The site on this hemerythrin-like domain-containing protein from Betaproteobacteria mixes two kinds of chemistry. Nonpolar side chains lie beside amides and a lysine, so a binder has to cover the greasy surface without stranding polar groups away from water. Every structure and binding outcome here is computed, and none is measured.

Target sequence: MSTTITTLVRQHRDCDEAIEQVEACVRAKDWDAAAGAFARLEFALQGNFSTEEQRLFPAFEQAVGFSNGPTAVMRHEHDEVRGLLDNAREWLELKDVAALAAELDTLVVLLQQHNVKEENVLFPMCQAQVKGLDTLLADFASGPAAHP

Starting binder, a 65-residue minibinder: SIKEKDKKNLKKMKEIIEKYKKTGKLDVKELIEFIMAAFEITDNELIKDLKESIELVIEYAALLQ

This is the structural model for those sequences.
Amino acid sequence: MSTTITTLVRQHRDCDEAIEQVEACVRAKDWDAAAGAFARLEFALQGNFSTEEQRLFPAFEQAVGFSNGPTAVMRHEHDEVRGLLDNAREWLELKDVAALAAELDTLVVLLQQHNVKEENVLFPMCQAQVKGLDTLLADFASGPAAHP
Amino acid sequence: SIKEKDKKNLKKMKEIIEKYKKTGKLDVKELIEFIMAAFEITDNELIKDLKESIELVIEYAALLQ
């Protein structure tokens, strides 16, 4: 399995753990810890999503010659997750336990389905189709900070 | 539990994989249809159970390159 794929799967697990930490802080009503945990969740998800959107998805689309298939679905789901995060941040700021818990439950379900599709369908396709997959993230992770 | 949409997508995937097993061939449209049907499965355990079938189709796609 490619080091790129191993890195992305680890990022998925880090995001899973970050959500669990937010949920635990909310259950304890430890709002300072919840805010810290939520910031780490946002950072982890944006790191994973930007890596996929800026490196993996374009490499896949170039390799297969179309962009209206799996990666289009994944890009859409990234935007759905971003919307859920925006809502969750608002509920966290208001300390609305019920609304925040409901938003986090929706986020968990959506993200689990999203990651299962990536890990069991898209990532194997990338391993088969994308040449240079093992080095795909090296320039991204170590390159100069290029603003979007 | 399996929903009606999941049953429809599983049927599509099964038909495509059986054609491949019999003929050794899939066209690009069938490959895309197989992958998109897998992406529409809502039951996560079903997707995991289908991993070997998905990998077989993906290996075929790699041989086309």

The binder meets the target mainly through its second and third helices. Each candidate is built on the reference, the best design so far, and compared with it. Replaced residues are always the binder's, and the residues they touch are the target's.

## Candidate 1

Ile32→Glu + Phe39→Trp + Asn44→Tyr + Gln65→His. Ile32 rests on the target's Phe66, and Phe39 on Pro70, Val73, Met74, Lys117 and Val121. Asn44 touches Gln113 and Val116, while Gln65 hydrogen-bonds to Gln129 and the Ala63 backbone.

The set is predicted to reduce affinity. No reliable pose emerges. A charge beside Phe66 or a larger ring at 39 could be responsible, but the effects cannot be separated.

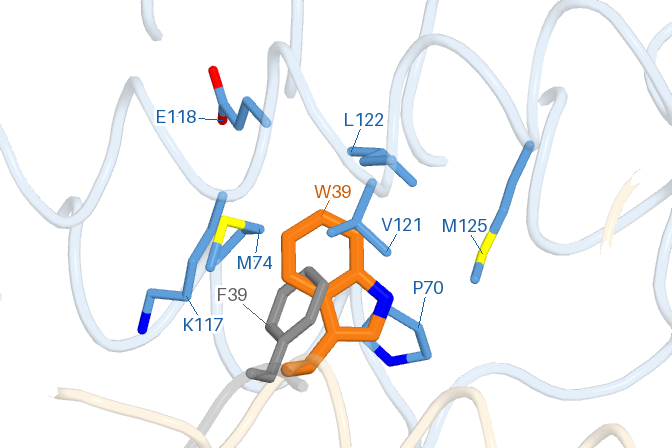
Phe39→Trp near Pro70, Met74, Lys117 and Val121, with the old side chain gray, the new one orange and target residues blue. Only one of the repeated predictions is pictured each time, with dashes for its possible hydrogen bonds; the discussion ignores those that don't recur across predictions.

## Candidate 2

Gln65→Asn shortens the terminal side chain that reaches the target's Gln129 and Ala63.

With Asn65 in place, the modelled target is engaged about as well as by the reference, which stays. The Gln129 hydrogen bond survives, the Ala63 bond goes, and binder Lys48 now touches Val116. The longer reach seems dispensable.

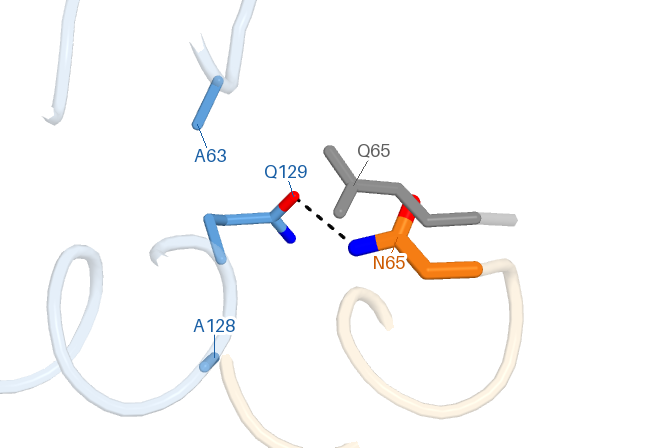
Gln65→Asn with target Ala63, Ala128 and Gln129.

## Candidate 3

Ile32→Val + Thr42→Ser + Lys48→Arg + Ala61→Ser. Ile32 contacts the target's Phe66, and Lys48 grazes Val116 and Asn120. Thr42 and Ala61 make backbone hydrogen bonds to Gln113 and Gln129, respectively.

Predicted binding is about the same, and nothing is kept. Val32 and Ser42 preserve the old contacts, Arg48 remains marginal, and Ser61 loses its bond. These conservative changes appear tolerated together.

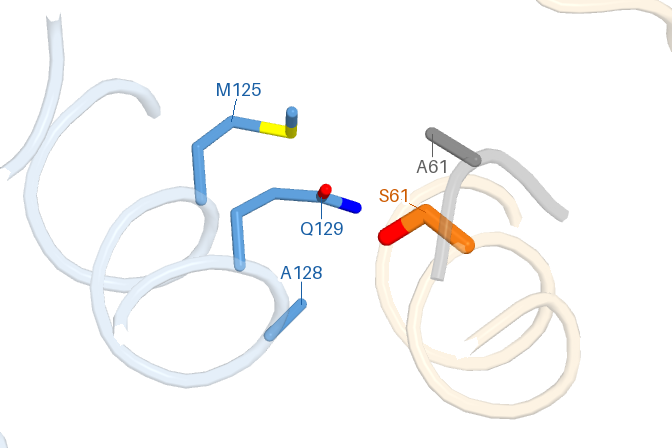
Ala61→Ser with target Met125, Ala128 and Gln129.

## Candidate 4

Met36→Gln + Phe39→Asn + Asn44→Gln + Ala61→Gly. Met36 covers the target's Gly69 and Pro70, and Phe39 the patch around Met74. Asn44 meets Gln113 and Val116, and Ala61 bonds to Gln129.

The replacements are predicted to lower affinity. The placement becomes uncertain, perhaps because two amides now face largely nonpolar surface.

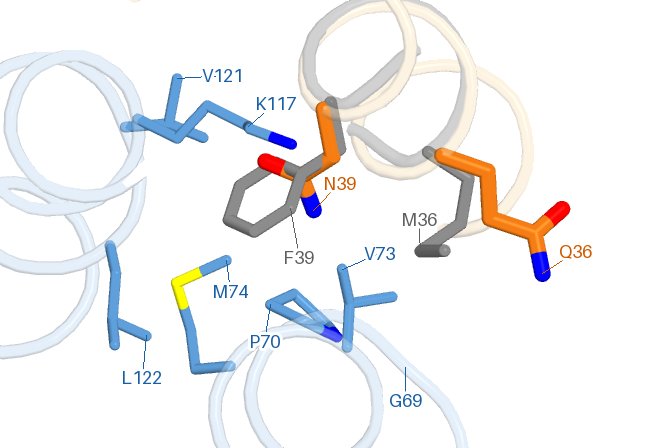
Phe39→Asn + Met36→Gln, laid onto the earlier pose, with target Gly69, Pro70, Val73 and Met74.

## Candidate 5

Asn44→Asp + Ile54→Val. Asn44 lies against the target's Gln113 and Val116, and Ile54 against Val121.

In the model, this pair engages the target worse than the reference does. No dependable complex forms. Asp may be costly to shield from water, or Val may fall short of Val121.

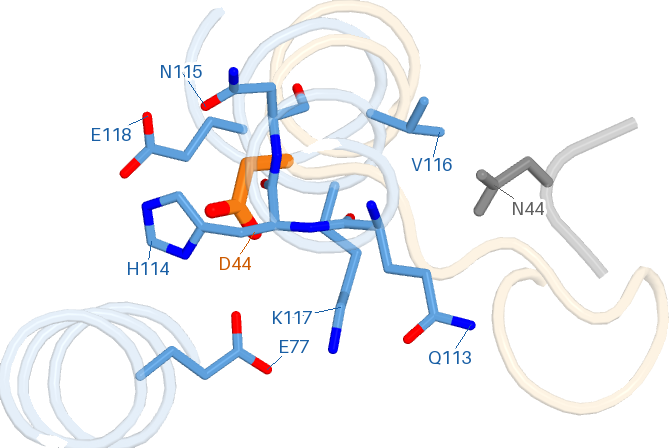
Asn44→Asp, laid onto the earlier pose, with target Gln113, Val116 and Lys117.

## Candidate 6

Ile32→His + Gln65→Asn. The old residues touch opposite ends of the site, Ile32 at Phe66 and Gln65 at Ala63 and Gln129.

The binder is expected to bind about equally well, so the reference stands. His32 keeps Phe66 and hydrogen-bonds to the side chain and backbone of Asn68. Binder Val28 also reaches Phe66, while Asn65 has no lasting contact. The new bonds may simply replace bonds to water.

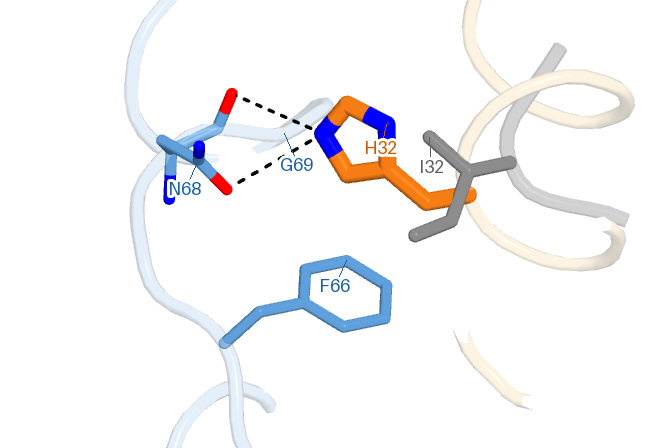
Ile32→His with target Phe66, Asn68 and Gly69.

## Candidate 7

Phe39→Met + Gln65→Asn. Phe39 spans the target's Pro70, Val73, Met74, Lys117 and Val121, and Gln65 bonds to Ala63 and Gln129.

The pair is predicted to enhance affinity greatly and becomes the reference. Met39 keeps all those partners except Val73 and adds a backbone hydrogen bond to Lys117. Asn65 holds Gln129, binder Ala38 reaches Val121, and binder Lys51 bonds to Asn120.

Because Asn65 alone is neutral in candidate 2, Met39 is the likely cause. A flexible, unbranched chain may let the helix seat better than a rigid ring does.

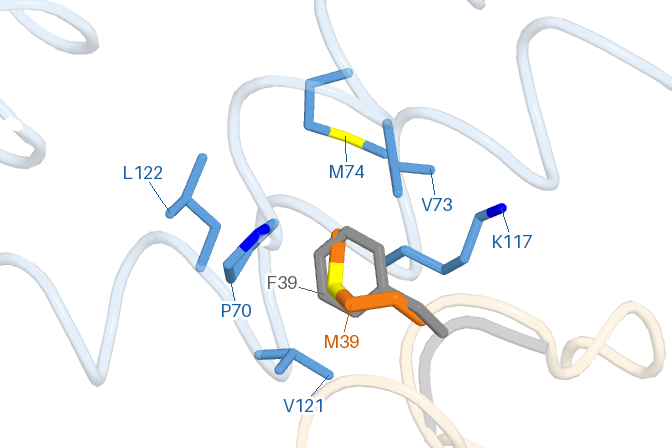
Phe39→Met with target Pro70, Met74, Lys117 and Val121.

## Candidate 8

Thr42→Val + Ala61→Val + Ala62→His + Asn65→Asp. Thr42 bonds through its backbone to the target's Gln113, and Asn65 bonds to Gln129. Both alanines skim Gln129, and Ala62 also skims Ala128.

Modelled engagement is worse than with the reference. None of the new residues holds a contact, and binder Lys51 loses Asn120, although binder Ile47 gains Lys117. The lost polar anchors may explain the decline.

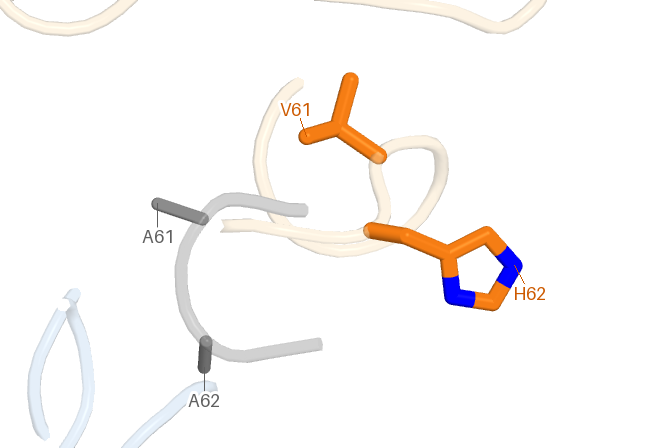
Ala62→His + Ala61→Val, with the old binder laid onto the new pose and no target residue close enough to draw.

## Candidate 9

Ile47→Asp + Ile58→Trp. Ile47 covers the target's Val116 and Asn120, and Ile58 covers Pro124 and Met125.

Predicted binding is far worse. The binder finds no convincing pose. Asp puts charge where hydrocarbon sat, and Trp may be too large for its space.

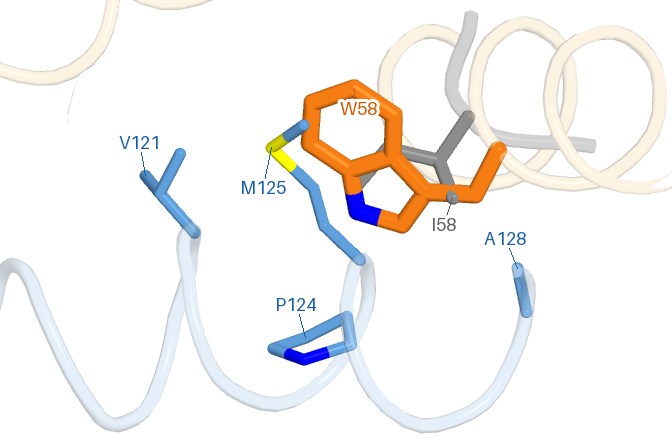
Ile58→Trp with target Val121, Pro124, Met125 and Ala128.

## Candidate 10

Ile35→Thr + Lys51→Arg. Ile35 sits on the target's Val121 and Met125, and Lys51 hydrogen-bonds to Asn120.

The computed effect is reduced affinity. Thr35 trades Met125 for Pro70, while Arg51 keeps its bond and packs against Asn120. Binder Leu31, Ile32 and Met36 pick up Met125, Pro70 and Val73, respectively. These additions apparently fail to offset the changes, of which a smaller, more polar residue at 35 is the likelier liability.

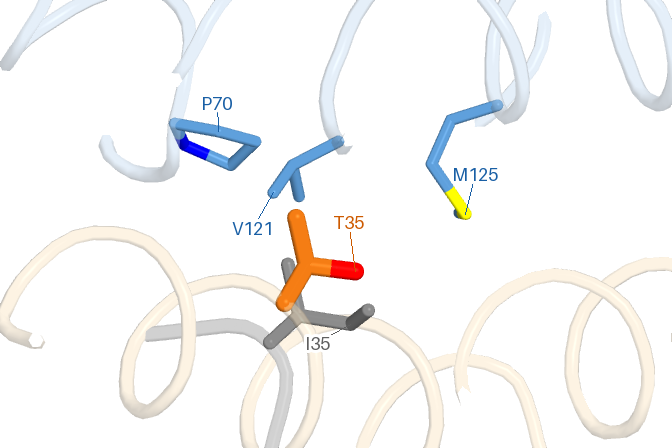
Ile35→Thr with target Pro70, Val121 and Met125.

## Candidate 11

Ile41→Glu + Ile54→Phe. Ile41 only brushes the target's Lys117, while Ile54 presses on Val121.

With these in place, the target is predicted to be engaged far less well. The pose is unresolved, so no salt bridge from Glu41 to Lys117 can be claimed. Together with candidate 5, this hints that position 54 is sensitive to size, though neither candidate isolates it.

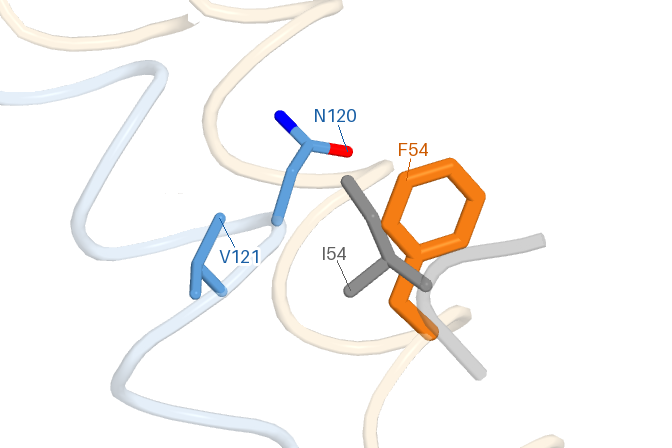
Ile54→Phe, laid onto the earlier pose, with target Asn120 and Val121.

## Candidate 12

Thr42→Asn changes the loop residue whose backbone bonds to the target's Gln113.

The binder is expected to bind better, and Asn42 enters the reference. The same bond persists and binder Met39 stops packing against Lys117, so the contacts do not explain the gain. Asn may suit the turn between the helices better than branched Thr.

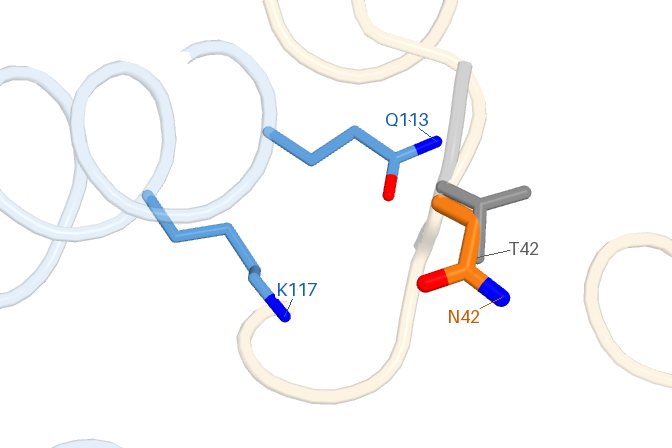
Thr42→Asn with target Gln113 and Lys117.

## Candidate 13

Met39→Tyr + Ile58→Tyr. Met39 touches the target's Pro70, Met74 and Val121 and bonds to Lys117. Ile58 lies on Pro124 and Met125.

The pair is predicted to reduce affinity sharply. No trustworthy pose remains. Either ring could crowd the interface, consistent with the earlier aromatics at both positions.

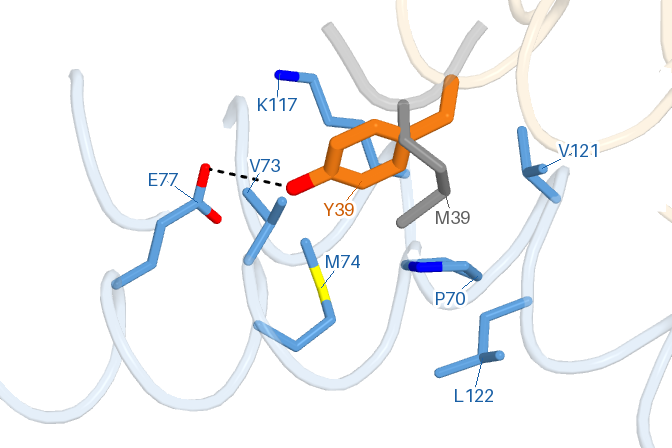
Met39→Tyr with target Pro70, Val73, Met74, Lys117 and Val121.

## Candidate 14

Ile35→His + Ala62→Lys. Ile35 contacts the target's Val121 and Met125, while Ala62 just reaches Ala128 and Gln129.

Computed engagement falls far below that of the reference. The binder has no settled position. A polar ring against nonpolar residues is a plausible cause, though Lys62 may contribute.

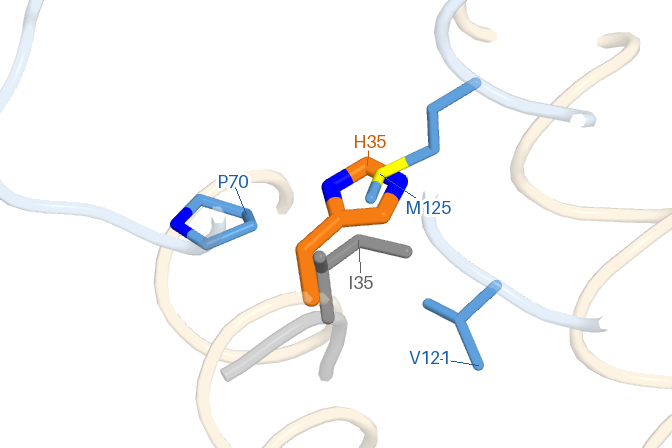
Ile35→His with target Pro70, Val121 and Met125.

## Candidate 15

Ile35→Leu + Met36→Trp. Ile35 rests on the target's Val121 and Met125, and Met36 on Gly69 and Pro70.

Predicted binding is much weaker. Leu35 exchanges Val121 for Pro70, and Trp36 leaves Pro70 to lie across Asn68, Gly69 and Val73. Binder Met39 gains Val73 and Lys117, and binder Ala61 bonds to Gln129. Both replacements are hydrophobic, which suggests that shape matters as well.

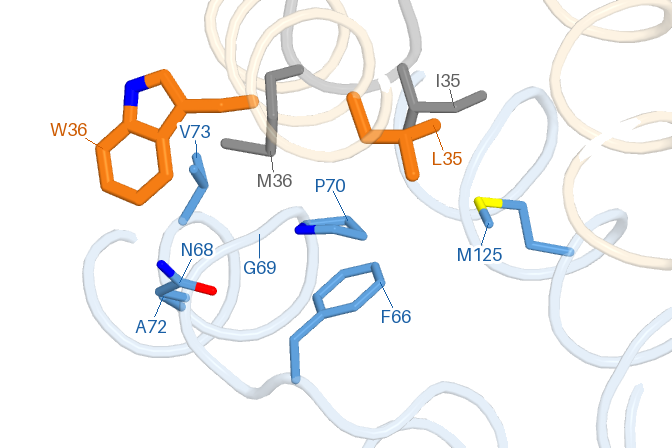
Met36→Trp + Ile35→Leu with target Asn68, Gly69, Pro70, Val73 and Met125.

## Candidate 16

Ile32→Phe + Lys48→Leu. Neither old residue has a persistent target contact in the current reference.

The pair is predicted to enhance affinity, and both carry forward. Phe32 spreads over the target's Phe66, Asn68 and Gly69, while Leu48 merely grazes Asn120. Binder Ile35 adds Pro70 and Met39 regains Lys117. A broad nonpolar ring may cover this loop well, although Phe32 is not tested alone.

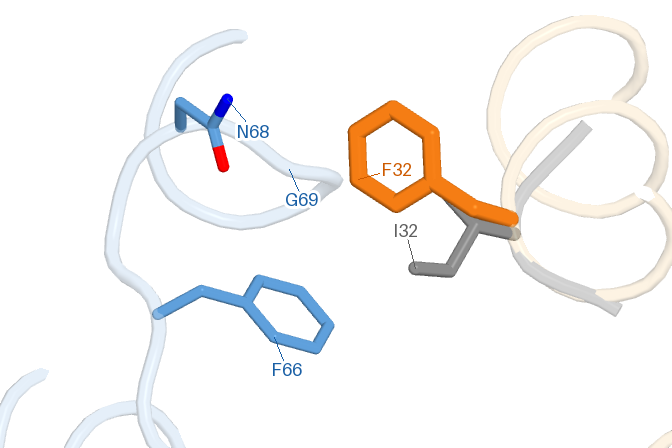
Ile32→Phe with target Phe66, Asn68 and Gly69.

## Candidate 17

Phe32→Gln + Asn42→Thr + Lys51→Asn + Ile58→Tyr. Phe32 covers the target's Phe66 loop, and Asn42 bonds to Gln113. Lys51 skims Asn120, and Ile58 meets Pro124 and Met125.

The modelled target is engaged far worse than by the reference. No credible pose appears. The set removes Phe32, undoes the favorable Asn42 and again puts a ring at 58, so several causes are possible.

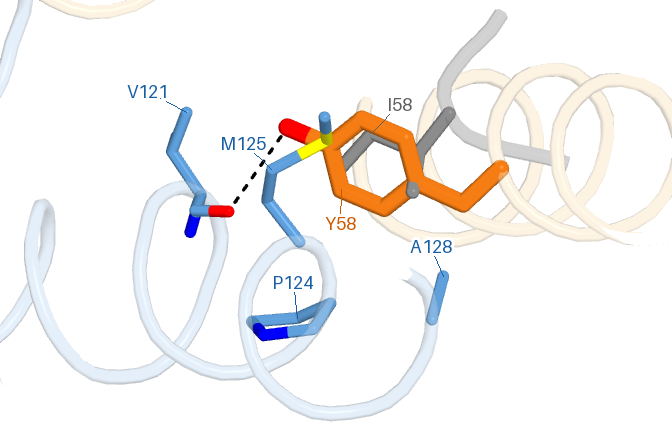
Ile58→Tyr with target Val121, Pro124, Met125 and Ala128.

## Candidate 18

Tyr20→Leu + Leu31→Ile + Glu40→His + Asn44→Pro. Only Asn44 has steady target partners, Gln113 and Val116.

The binder is expected to bind better, and all four replacements join the reference. Pro44 keeps both partners, His40 brushes Val73, and Leu20 and Ile31 stay clear of the target. Proline may steady the start of the third helix, but the contacts cannot assign the gain.

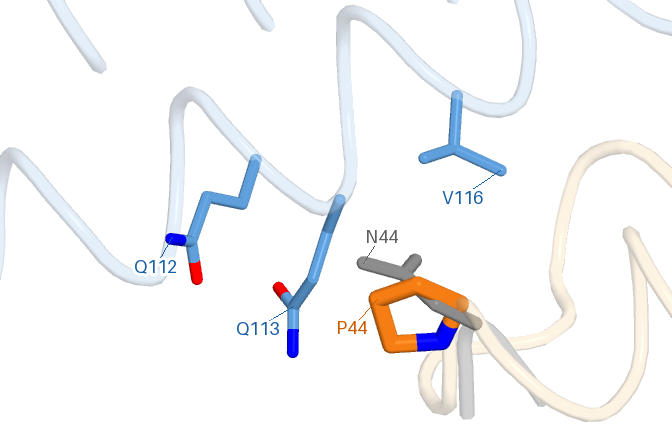
Asn44→Pro with target Gln112, Gln113 and Val116.

## Candidate 19

Asn42→Ser revisits the residue whose backbone bonds to the target's Gln113.

The replacement is predicted to be about neutral for affinity and is not kept. Ser42 retains only a faint contact with Gln113, so that bond may not be essential here.

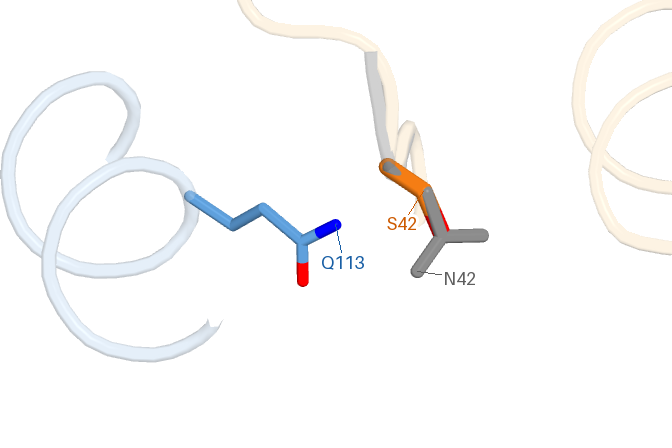
Asn42→Ser with target Gln113.

## What the predictions favor

The best design is candidate 18, predicted to bind far better than the start and with a confidently modelled interface. It carries Tyr20→Leu + Leu31→Ile + Ile32→Phe + Phe39→Met + Glu40→His + Thr42→Asn + Asn44→Pro + Lys48→Leu + Gln65→Asn.

Final sequence: SIKEKDKKNLKKMKEIIEKLKKTGKLDVKEIFEFIMAAMHINDPELILDLKESIELVIEYAALLN

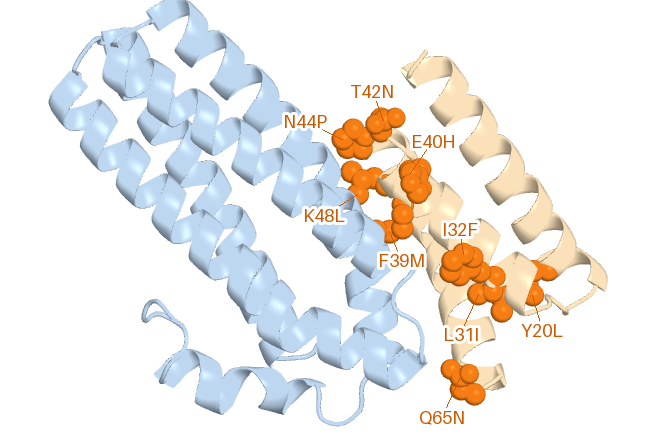
The final complex, with the target pale blue, the binder pale orange and side chains that differ from the start as orange spheres.

On the binder's second helix, the predictions favor flexible Met39 against the target's Pro70, Val73, Met74, Lys117 and Val121. Beside it, they favor Ile35 on Pro70, Val121 and Met125, Met36 on Gly69 and Pro70, and aromatic Phe32 over the Phe66 loop.

On the third helix, they favor medium-sized aliphatic residues: Ile47 on Val116 and Asn120, Ile54 on Val121, and Ile58 on Pro124 and Met125. At the edges, compact Pro44 meets Gln113 and Val116, small polar Asn or Ser suits position 42, and an amide at 65 can reach Gln129.

The changes to avoid are rings at 39, 54 and 58, Trp at 36, polar residues at 35 and 39, and acids at 32, 44 and 47. Most of these warnings come from combined replacements, so each is tentative.